Client: My target is a TIGR03792 family protein from Eubacteriales: MELKHINKLEKPIAVEEIRVMVSPDWVDRWVELDDEVWTSRLKVSEGFLGKEIWISRDVPGEINVVIYWADYDIWQSHDKSGWCIELDQQMEQRMEGHLLSMEFKFKKNQNFKCYEMSNL

The starting binder is a nanobody: QVQLVESGGGLVQAGGSLRLSCGASGTIDSVLIMGWYRQASGKQRELVASITIGGSTIYADSVKGRFTISRDNAKNTVYLQMNSLKPEDTAVYYCKALVRQGSINEFYWGQGTQVTVSS

Modelled complex:
């Protein structure tokens, strides 16, 4: 079957999804710090494809982060190398006690077959 | 389900030394970051030092060169060696840890230990 509008990605990808809880009045500060500390480093990392940040309208202080990786094992190699934990350490310091928790919602040992199309 | 227990606080004269310890126990997959905060009377709690599971450290400017953080990953224990103590180091010192439990990383606090530095 031929698809005319949506595109099948050539290779399966991994998806990292994190629910972050911060003090509600620190959400905007968290976004600014996350860009400076995390996004700046992620964008030059092997296998990084993209990142989205979703601010909850229903739960004050809830932030959902979605990161797209070219491959699960490449993503895991970054985590195991220790630089991700060092960035967590920097975020903890700069959030001054207002970073409360990080829950990894999709810790699956797999790549997903994906289709996409965007008018963003 | 995680407990942090501090020890090693006390009264010491200026110029003296103390060594703080904090052990993490409970349902723990790993302890990703361990650290020490302090709170002097009437002031906000501030970071003193932290160390990652891989050994990377951060220190407050006020303690650099005088305090050394270290950890024993096998015991999930963090240490703070405090040398050349000053009266302004007087505070309650709190252990803090980022703990991985399954799919969640969560911060835990100890109950604190008093450090008093007399002139």
């Amino acid at each position: 079957m031929e698809l005319k509008h949506i595109n099948k990605l050539e290779k399966p990808i991994a998806v990292e999804e994190i629910r972050v809880m911060v003090s509600p009045d620190w959400v905007d500060r968290w976004v600014e710090l996350d860009d400076e500390v995390w996004t700046s480093r992620l964008k030059v990392s092997e296998g990084f494809l993209g990142k989205e940040i979703w601010i909850s309208r229903d739960v004050p202080g809830e932030i959902n982060v979605v990161i797209y990786w070219a491959d699960y094992d490449i993503w895991q190699s970054h985590d195991k190398s220790g630089w991700c934990i060092e960035l967590d350490q920097q975020m903890e310091q700069r959030m001054e006690g207002h970073l409360l928790s990080m829950e990894f919602k999709f810790k699956k040992n797999q790549n997903f077959k994906c289709y996409e199309m965007s008018n963003l | 389900q995680v407990q942090l227990v501090e020890s090693g606080g006390g009264l010491v004269q200026a110029g003296g030394s103390l060594r703080l310890s904090c052990g993490a126990s409970g349902t723990i997959d790993s302890v990703l970051i361990m650290g020490w905060y302090r709170q002097a009377s009437g002031k906000q709690r501030e970071l003193v030092a932290s160390i990652t599971i891989g050994g990377s450290t951060i220190y407050a400017d006020s303690v650099k060169g005088r305090f050394t953080i270290s950890r024993d990953n096998a015991k999930n224990t963090v240490y703070l060696q405090m040398n050349s103590l000053k009266p302004e180091d007087t505070a309650v010192y709190y252990c803090k840890a980022l703990v991985r439990q399954g799919s969640i990383n969560e911060f835990y606090w100890g109950q604190g230990t008093q450090v008093t530095v007399s002139s």

Where do they meet?

Consultant: The site combines a target helix, Ile85 to Gln93, a loop including Gly97 and Leu99, and a strand, Leu100 to Phe104. The binder's CDR1, CDR2 and framework face the helix, while CDR3 pairs with the strand. Numbering runs sequentially along each chain, without an antibody scheme. All structures and binding effects here are predicted, not measured.

Client: The first step changes the binder by I51W/R100Y/S103L. In CDR2, Ile51 grazes target Gln89. In CDR3, Arg100 sits near the likewise positive target Lys107, and Ser103 pairs backbones with target Phe104.

Consultant: It ranks far lower than the start, which remains the incumbent, the best design so far. No reliable binding arrangement emerges, and this step cannot separate the three changes.

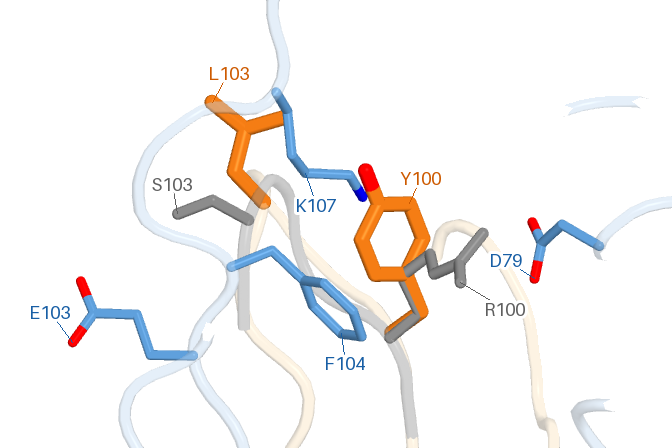
S103L and R100Y overlaid on the earlier pose near target Glu103, Phe104 and Lys107, with old side chains gray, new ones orange and target residues blue. In every panel, a dashed line is a polar contact in that particular model; the description keeps to bonds found in a majority of the models.

Client: What about F107Y? In CDR3, Phe107 rests against target Glu92, Leu99 and Leu100.

Consultant: That is expected to hurt. Tyrosine keeps target Glu92 but trades both leucines for Met102. Its hydroxyl may suit that greasy patch poorly.

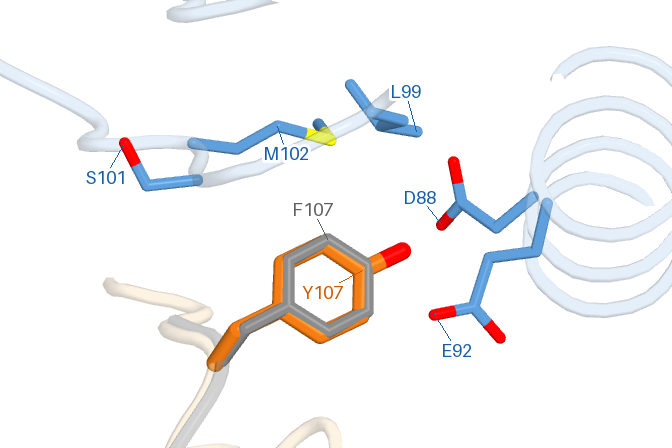
F107Y, with the old binder overlaid on the new pose, near target Glu92, Leu99 and Met102.

Client: And T52S/I53F/R100S? In CDR2, Thr52 packs against target Ile85 and Gln89, and Ile53 brushes that isoleucine. Arg100 neighbors target Lys107.

Consultant: The combination ranks lower. Ser52 only skims its partners, and Phe53 and Ser100 make no lasting contact. Losing threonine's methyl may loosen the packing, though that change is not isolated.

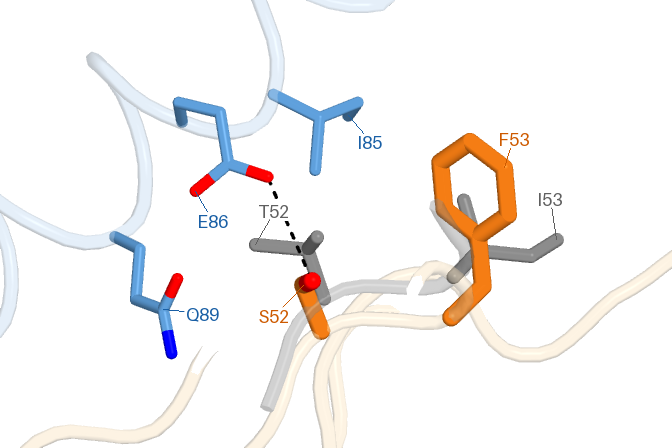
T52S and I53F beside target Ile85, Glu86 and Gln89.

Client: How does I51F/T52V fare? Both original residues reach target Gln89, Ile51 only faintly, and Thr52 also meets target Ile85.

Consultant: It ranks far below the incumbent, with no dependable placement. Added bulk at 51 or the lost hydroxyl at 52 could be responsible.

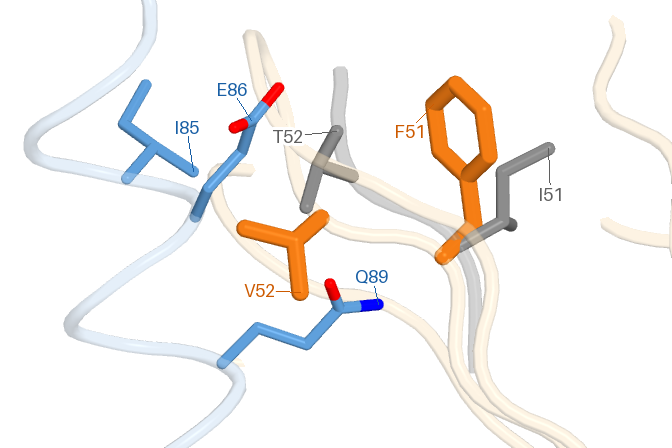
T52V and I51F overlaid on the earlier pose near target Ile85, Glu86 and Gln89.

Client: Suppose R100H alone replaces the arginine near target Lys107?

Consultant: The ranking is about level, so the incumbent stays. His100 finds no steady partner, which suggests the original charge repulsion costs little.

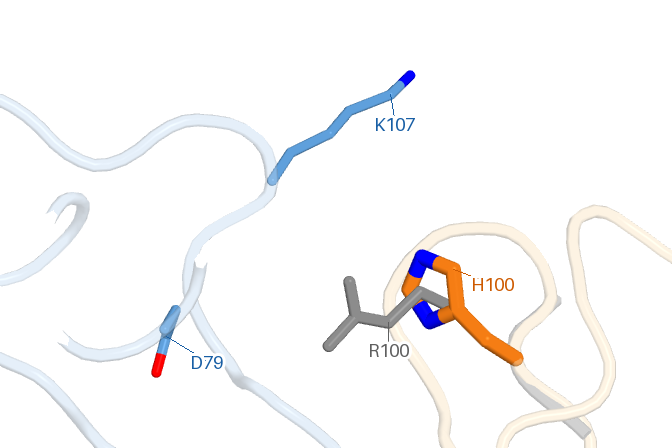
R100H with target Asp79 and Lys107.

Client: What of I104V, where CDR3's Ile104 leans on target Glu103?

Consultant: Little difference is expected, and it is not kept. The shorter valine just grazes target Glu103 and Phe104, so close packing here seems dispensable.

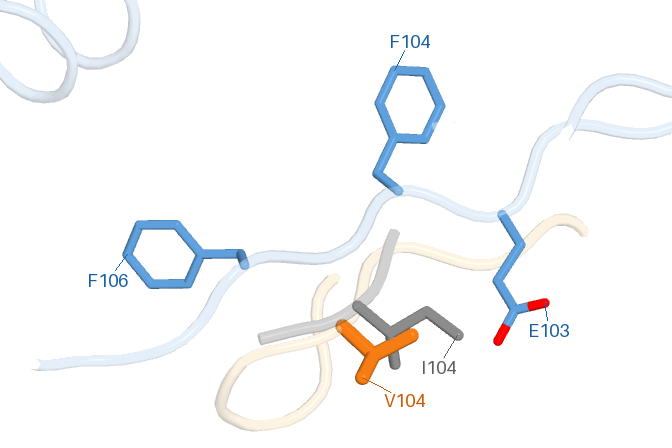
I104V, with the old binder overlaid on the new pose, near target Glu103 and Phe104.

Client: And I51W by itself, at the isoleucine that brushes target Gln89?

Consultant: It is expected to hurt badly, leaving no credible pose. This change alone could account for the first step. So faint a contact does not explain it, but every aromatic tried here fares poorly, perhaps by crowding the nanobody's own fold.

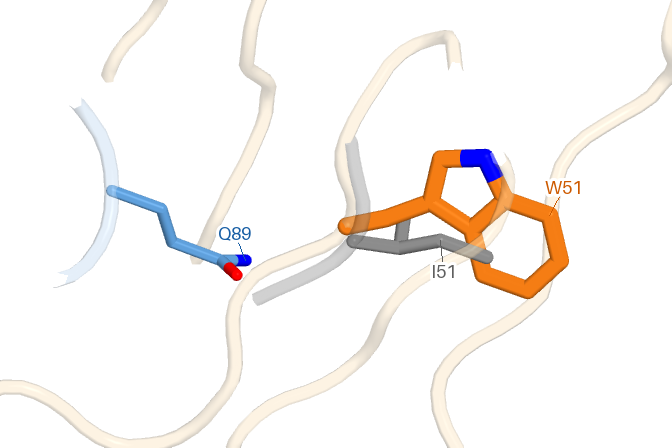
I51W beside target Gln89.

Client: Next is I53M/F107I. Ile53 skims target Ile85, while Phe107 covers target Glu92, Leu99 and Leu100.

Consultant: This pair ranks far lower and cannot be placed with confidence. Losing the broad ring is a plausible cause, given F107Y, but Met53 may contribute.

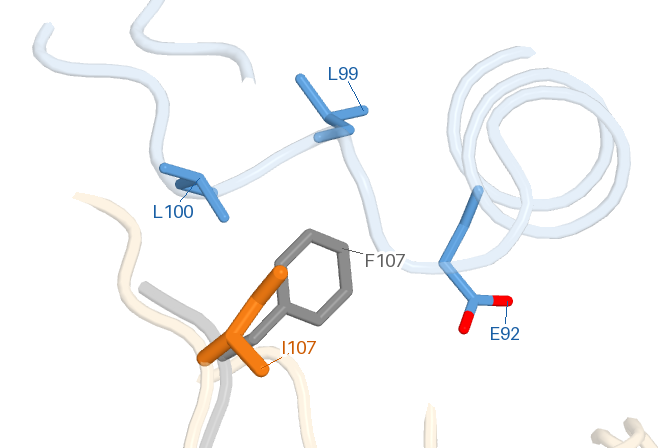
F107I overlaid on the earlier pose near target Glu92, Leu99 and Leu100.

Client: What does S50D do? In CDR2, Ser50 hydrogen-bonds to target Gln89, partly through backbone.

Consultant: It ranks about even, so serine stays. Aspartate bonds to and packs against target Gln89 but brings negative charge near target Glu92, effects that may cancel.

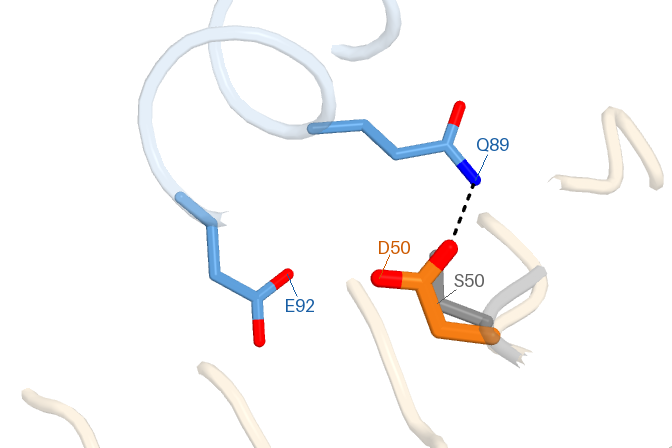
S50D with target Gln89 and Glu92.

Client: And L32H, where CDR1's Leu32 lies against target Ile85?

Consultant: No real shift is expected, and the incumbent holds. Histidine makes the same contact, suggesting some latitude here.

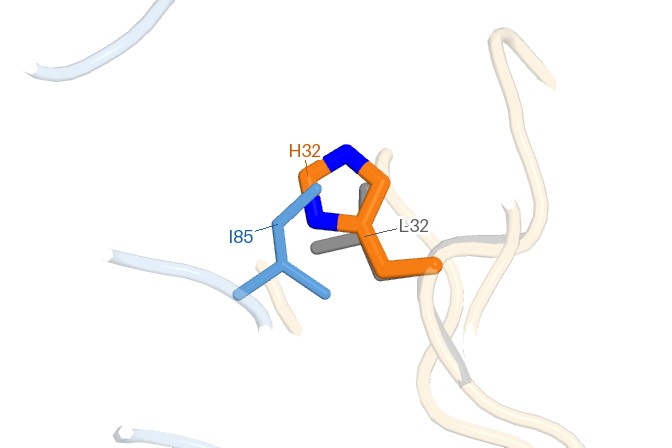
L32H beside target Ile85.

Client: Consider G102D/S103Y/I104P in CDR3. Gly102 has no regular partner, Ser103 pairs with target Phe104, and Ile104 touches target Glu103.

Consultant: These are expected to hurt greatly, and no convincing complex forms. Proline lacks a backbone NH and may distort the paired strand, though lost glycine flexibility or tyrosine's bulk could also matter.

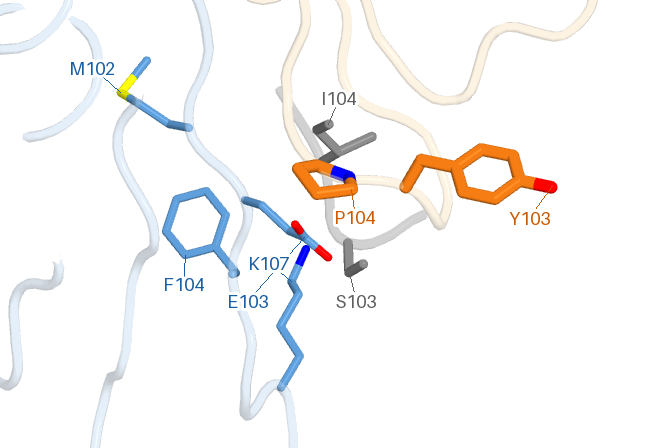
S103Y and I104P overlaid on the earlier pose near target Met102, Glu103 and Phe104.

Client: How about I58M/N105L? In CDR2, Ile58 meets target Gln89 and Gln93. In CDR3, Asn105 pairs backbones with target Met102 and packs against it and target Phe104.

Consultant: This ranks higher and becomes the incumbent. Both residues keep the same partners, so the contacts do not explain the gain. Flexible methionine or nonpolar leucine might fit more comfortably, but neither is tested alone.

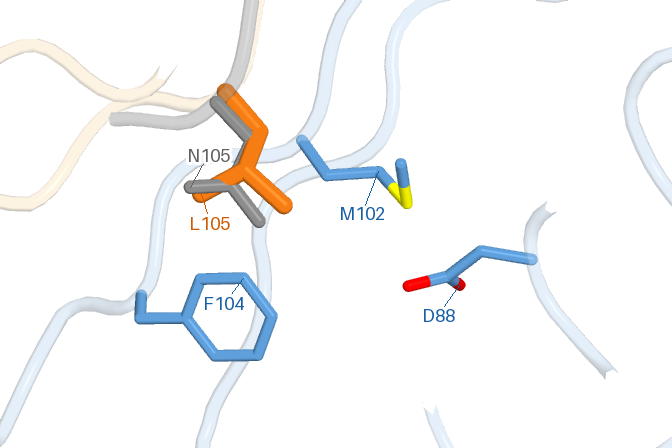
N105L with target Asp88, Met102 and Phe104.

Client: Then I33K/I104L? In CDR1, Ile33 sits against target Ile85, Asp88 and Gln89, while Ile104 meets target Glu103.

Consultant: It ranks far lower, without a trustworthy pose. Lysine may pay heavily for burying its charge against the helix, even with an aspartate nearby, although Leu104 is not cleared.

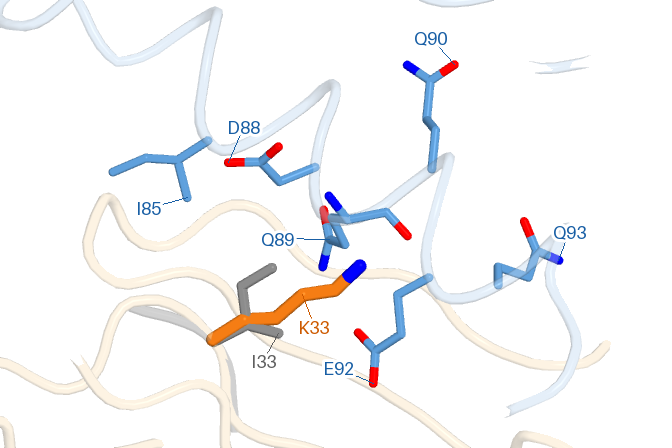
I33K overlaid on the earlier pose near target Ile85, Asp88 and Gln89.

Client: What about S103N, at the serine whose backbone bonds to target Phe104?

Consultant: It is expected to help and is carried forward. Asparagine keeps the pairing, adds a hydrogen bond to target Phe104's backbone and packs against that residue. Its longer amide side chain probably reaches where serine cannot.

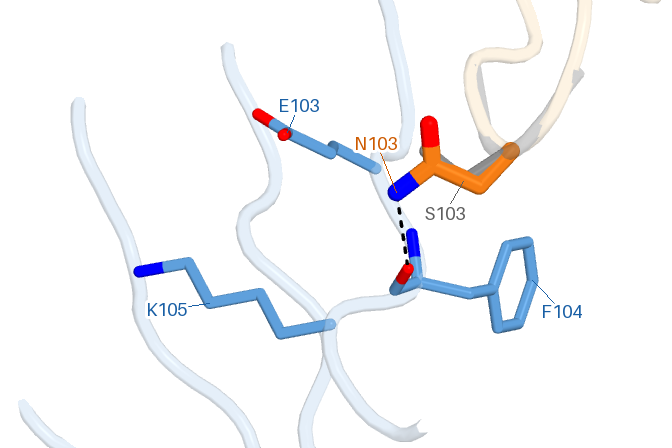
S103N with target Glu103, Phe104 and Lys105.

Client: Now T52A/S56T/N103Y. Thr52 touches target Ile85 and Gln89, CDR2's Ser56 bonds to target Glu86 and Gln89, and Asn103 holds target Phe104.

Consultant: The set ranks far below the incumbent, and its placement is uncertain. Trimming Thr52 and removing Asn103's amide may weaken the modelled hold on helix and strand together.

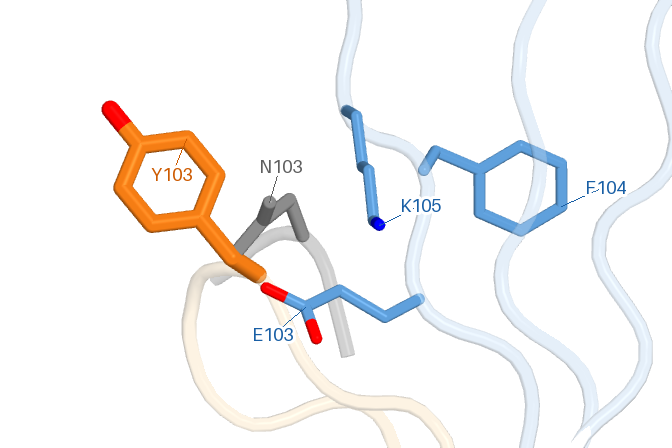
N103Y overlaid on the earlier pose near target Glu103, Phe104 and Lys105.

Client: And S56T/K96S/L105N? Ser56 bonds to target Glu86 and Gln89, CDR3's Lys96 forms a salt bridge with target Glu92, and Leu105 lies on target Met102 and Phe104.

Consultant: Together they rank higher, and all three are kept. Thr56 preserves serine's bonds, Ser96 hardly reaches target Glu92, and the restored Asn105 keeps its backbone pairing. Elsewhere, binder Tyr37, Met58 and Trp109 gain packing with target Glu92, Gln90 and Gly97, respectively. Removing lysine may let the surfaces settle closer, but no single change can take credit.

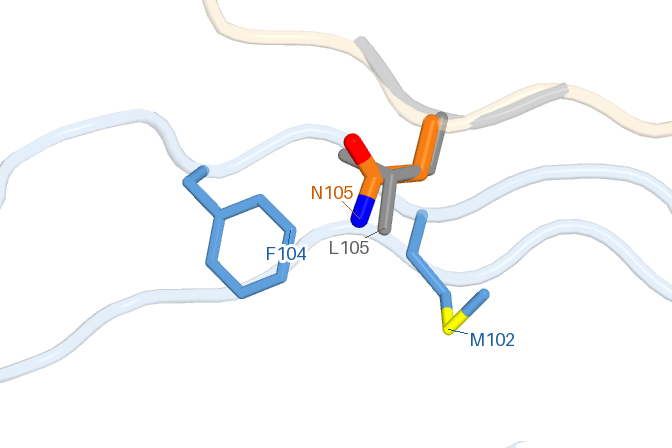
L105N with target Met102 and Phe104.

Client: What happens with E106R? In CDR3, Glu106 rests on target Ser101.

Consultant: The charge reversal is expected to help and joins the incumbent. Arginine keeps that contact, while binder Asn105 loses its packing against target Phe104, so the contacts offer no explanation. Positive charge may simply suit this acidic site.

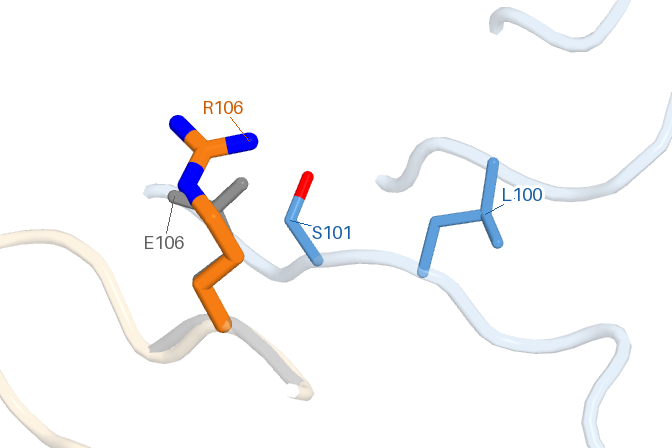
E106R beside target Leu100 and Ser101.

Client: And I33P/L98P? Ile33 contacts target Ile85, Asp88 and Gln89, and CDR3's Leu98 contacts target Met102.

Consultant: That ranks far lower. Neither proline keeps a steady contact, and the binder shifts. Its Met34 now meets target Gln89 and Glu92, and Ser50 bonds to target Gln93, but Tyr37 loses its bond to target Glu92 and Leu47 leaves target Gln93. The prolines probably disturb backbone shape as well as packing.

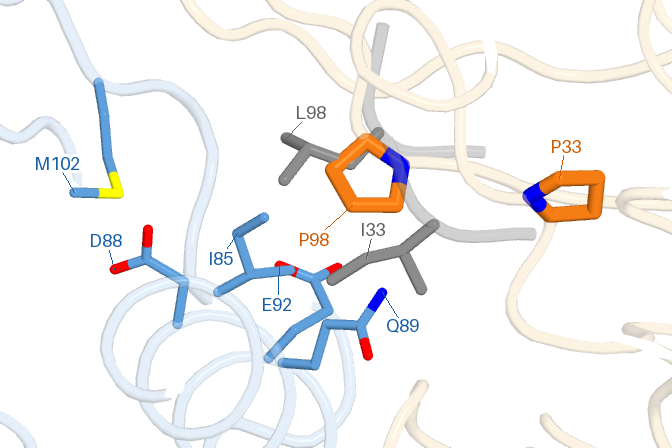
I33P and L98P with target Ile85, Asp88, Gln89 and Met102.

Client: Which design is best overall?

Consultant: The one carrying S56T/I58M/K96S/S103N/E106R, which ranks far higher than the start and has a confidently predicted interface: QVQLVESGGGLVQAGGSLRLSCGASGTIDSVLIMGWYRQASGKQRELVASITIGGTTMYADSVKGRFTISRDNAKNTVYLQMNSLKPEDTAVYYCSALVRQGNINRFYWGQGTQVTVSS

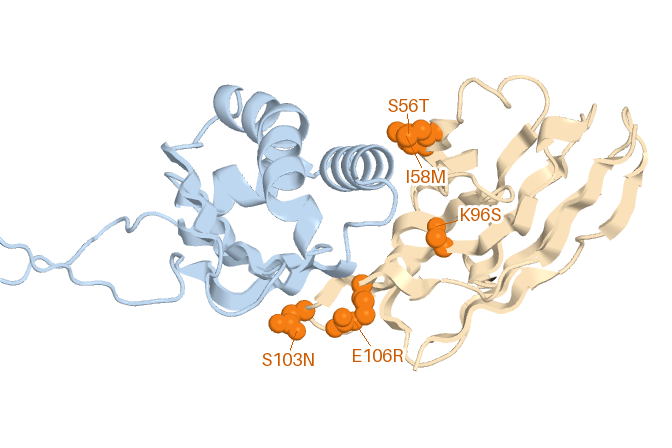
The final complex, with the target pale blue, the binder pale orange and side chains that differ from the start as orange spheres.

Client: So what does this target want from a binder?

Consultant: Along the helix, the predictions favor nonpolar packing from binder Ile33, Leu47 and Met58, with compact Thr52 alongside. Hydroxyl-bearing Tyr37, Ser50 and Thr56 supply hydrogen bonds to target Glu92, Gln89 and Glu86, respectively.

Along the strand, they favor a CDR3 whose Asn103, Asn105 and Phe107 pair backbones with target Phe104, Met102 and Leu100. The preferred side chains are an amide at binder position 103, arginine at 106 and a plain phenyl ring at 107, with Leu98 covering target Met102. The salt bridge from binder position 96 appears dispensable, and positions 32, 100 and 104 tolerate modest changes.

They disfavor tryptophan at binder position 51 and tyrosine at 107. Judging only from combined changes, they also discourage phenylalanine at 51, replacing Thr52, lysine at 33, and prolines in the segments that meet the target.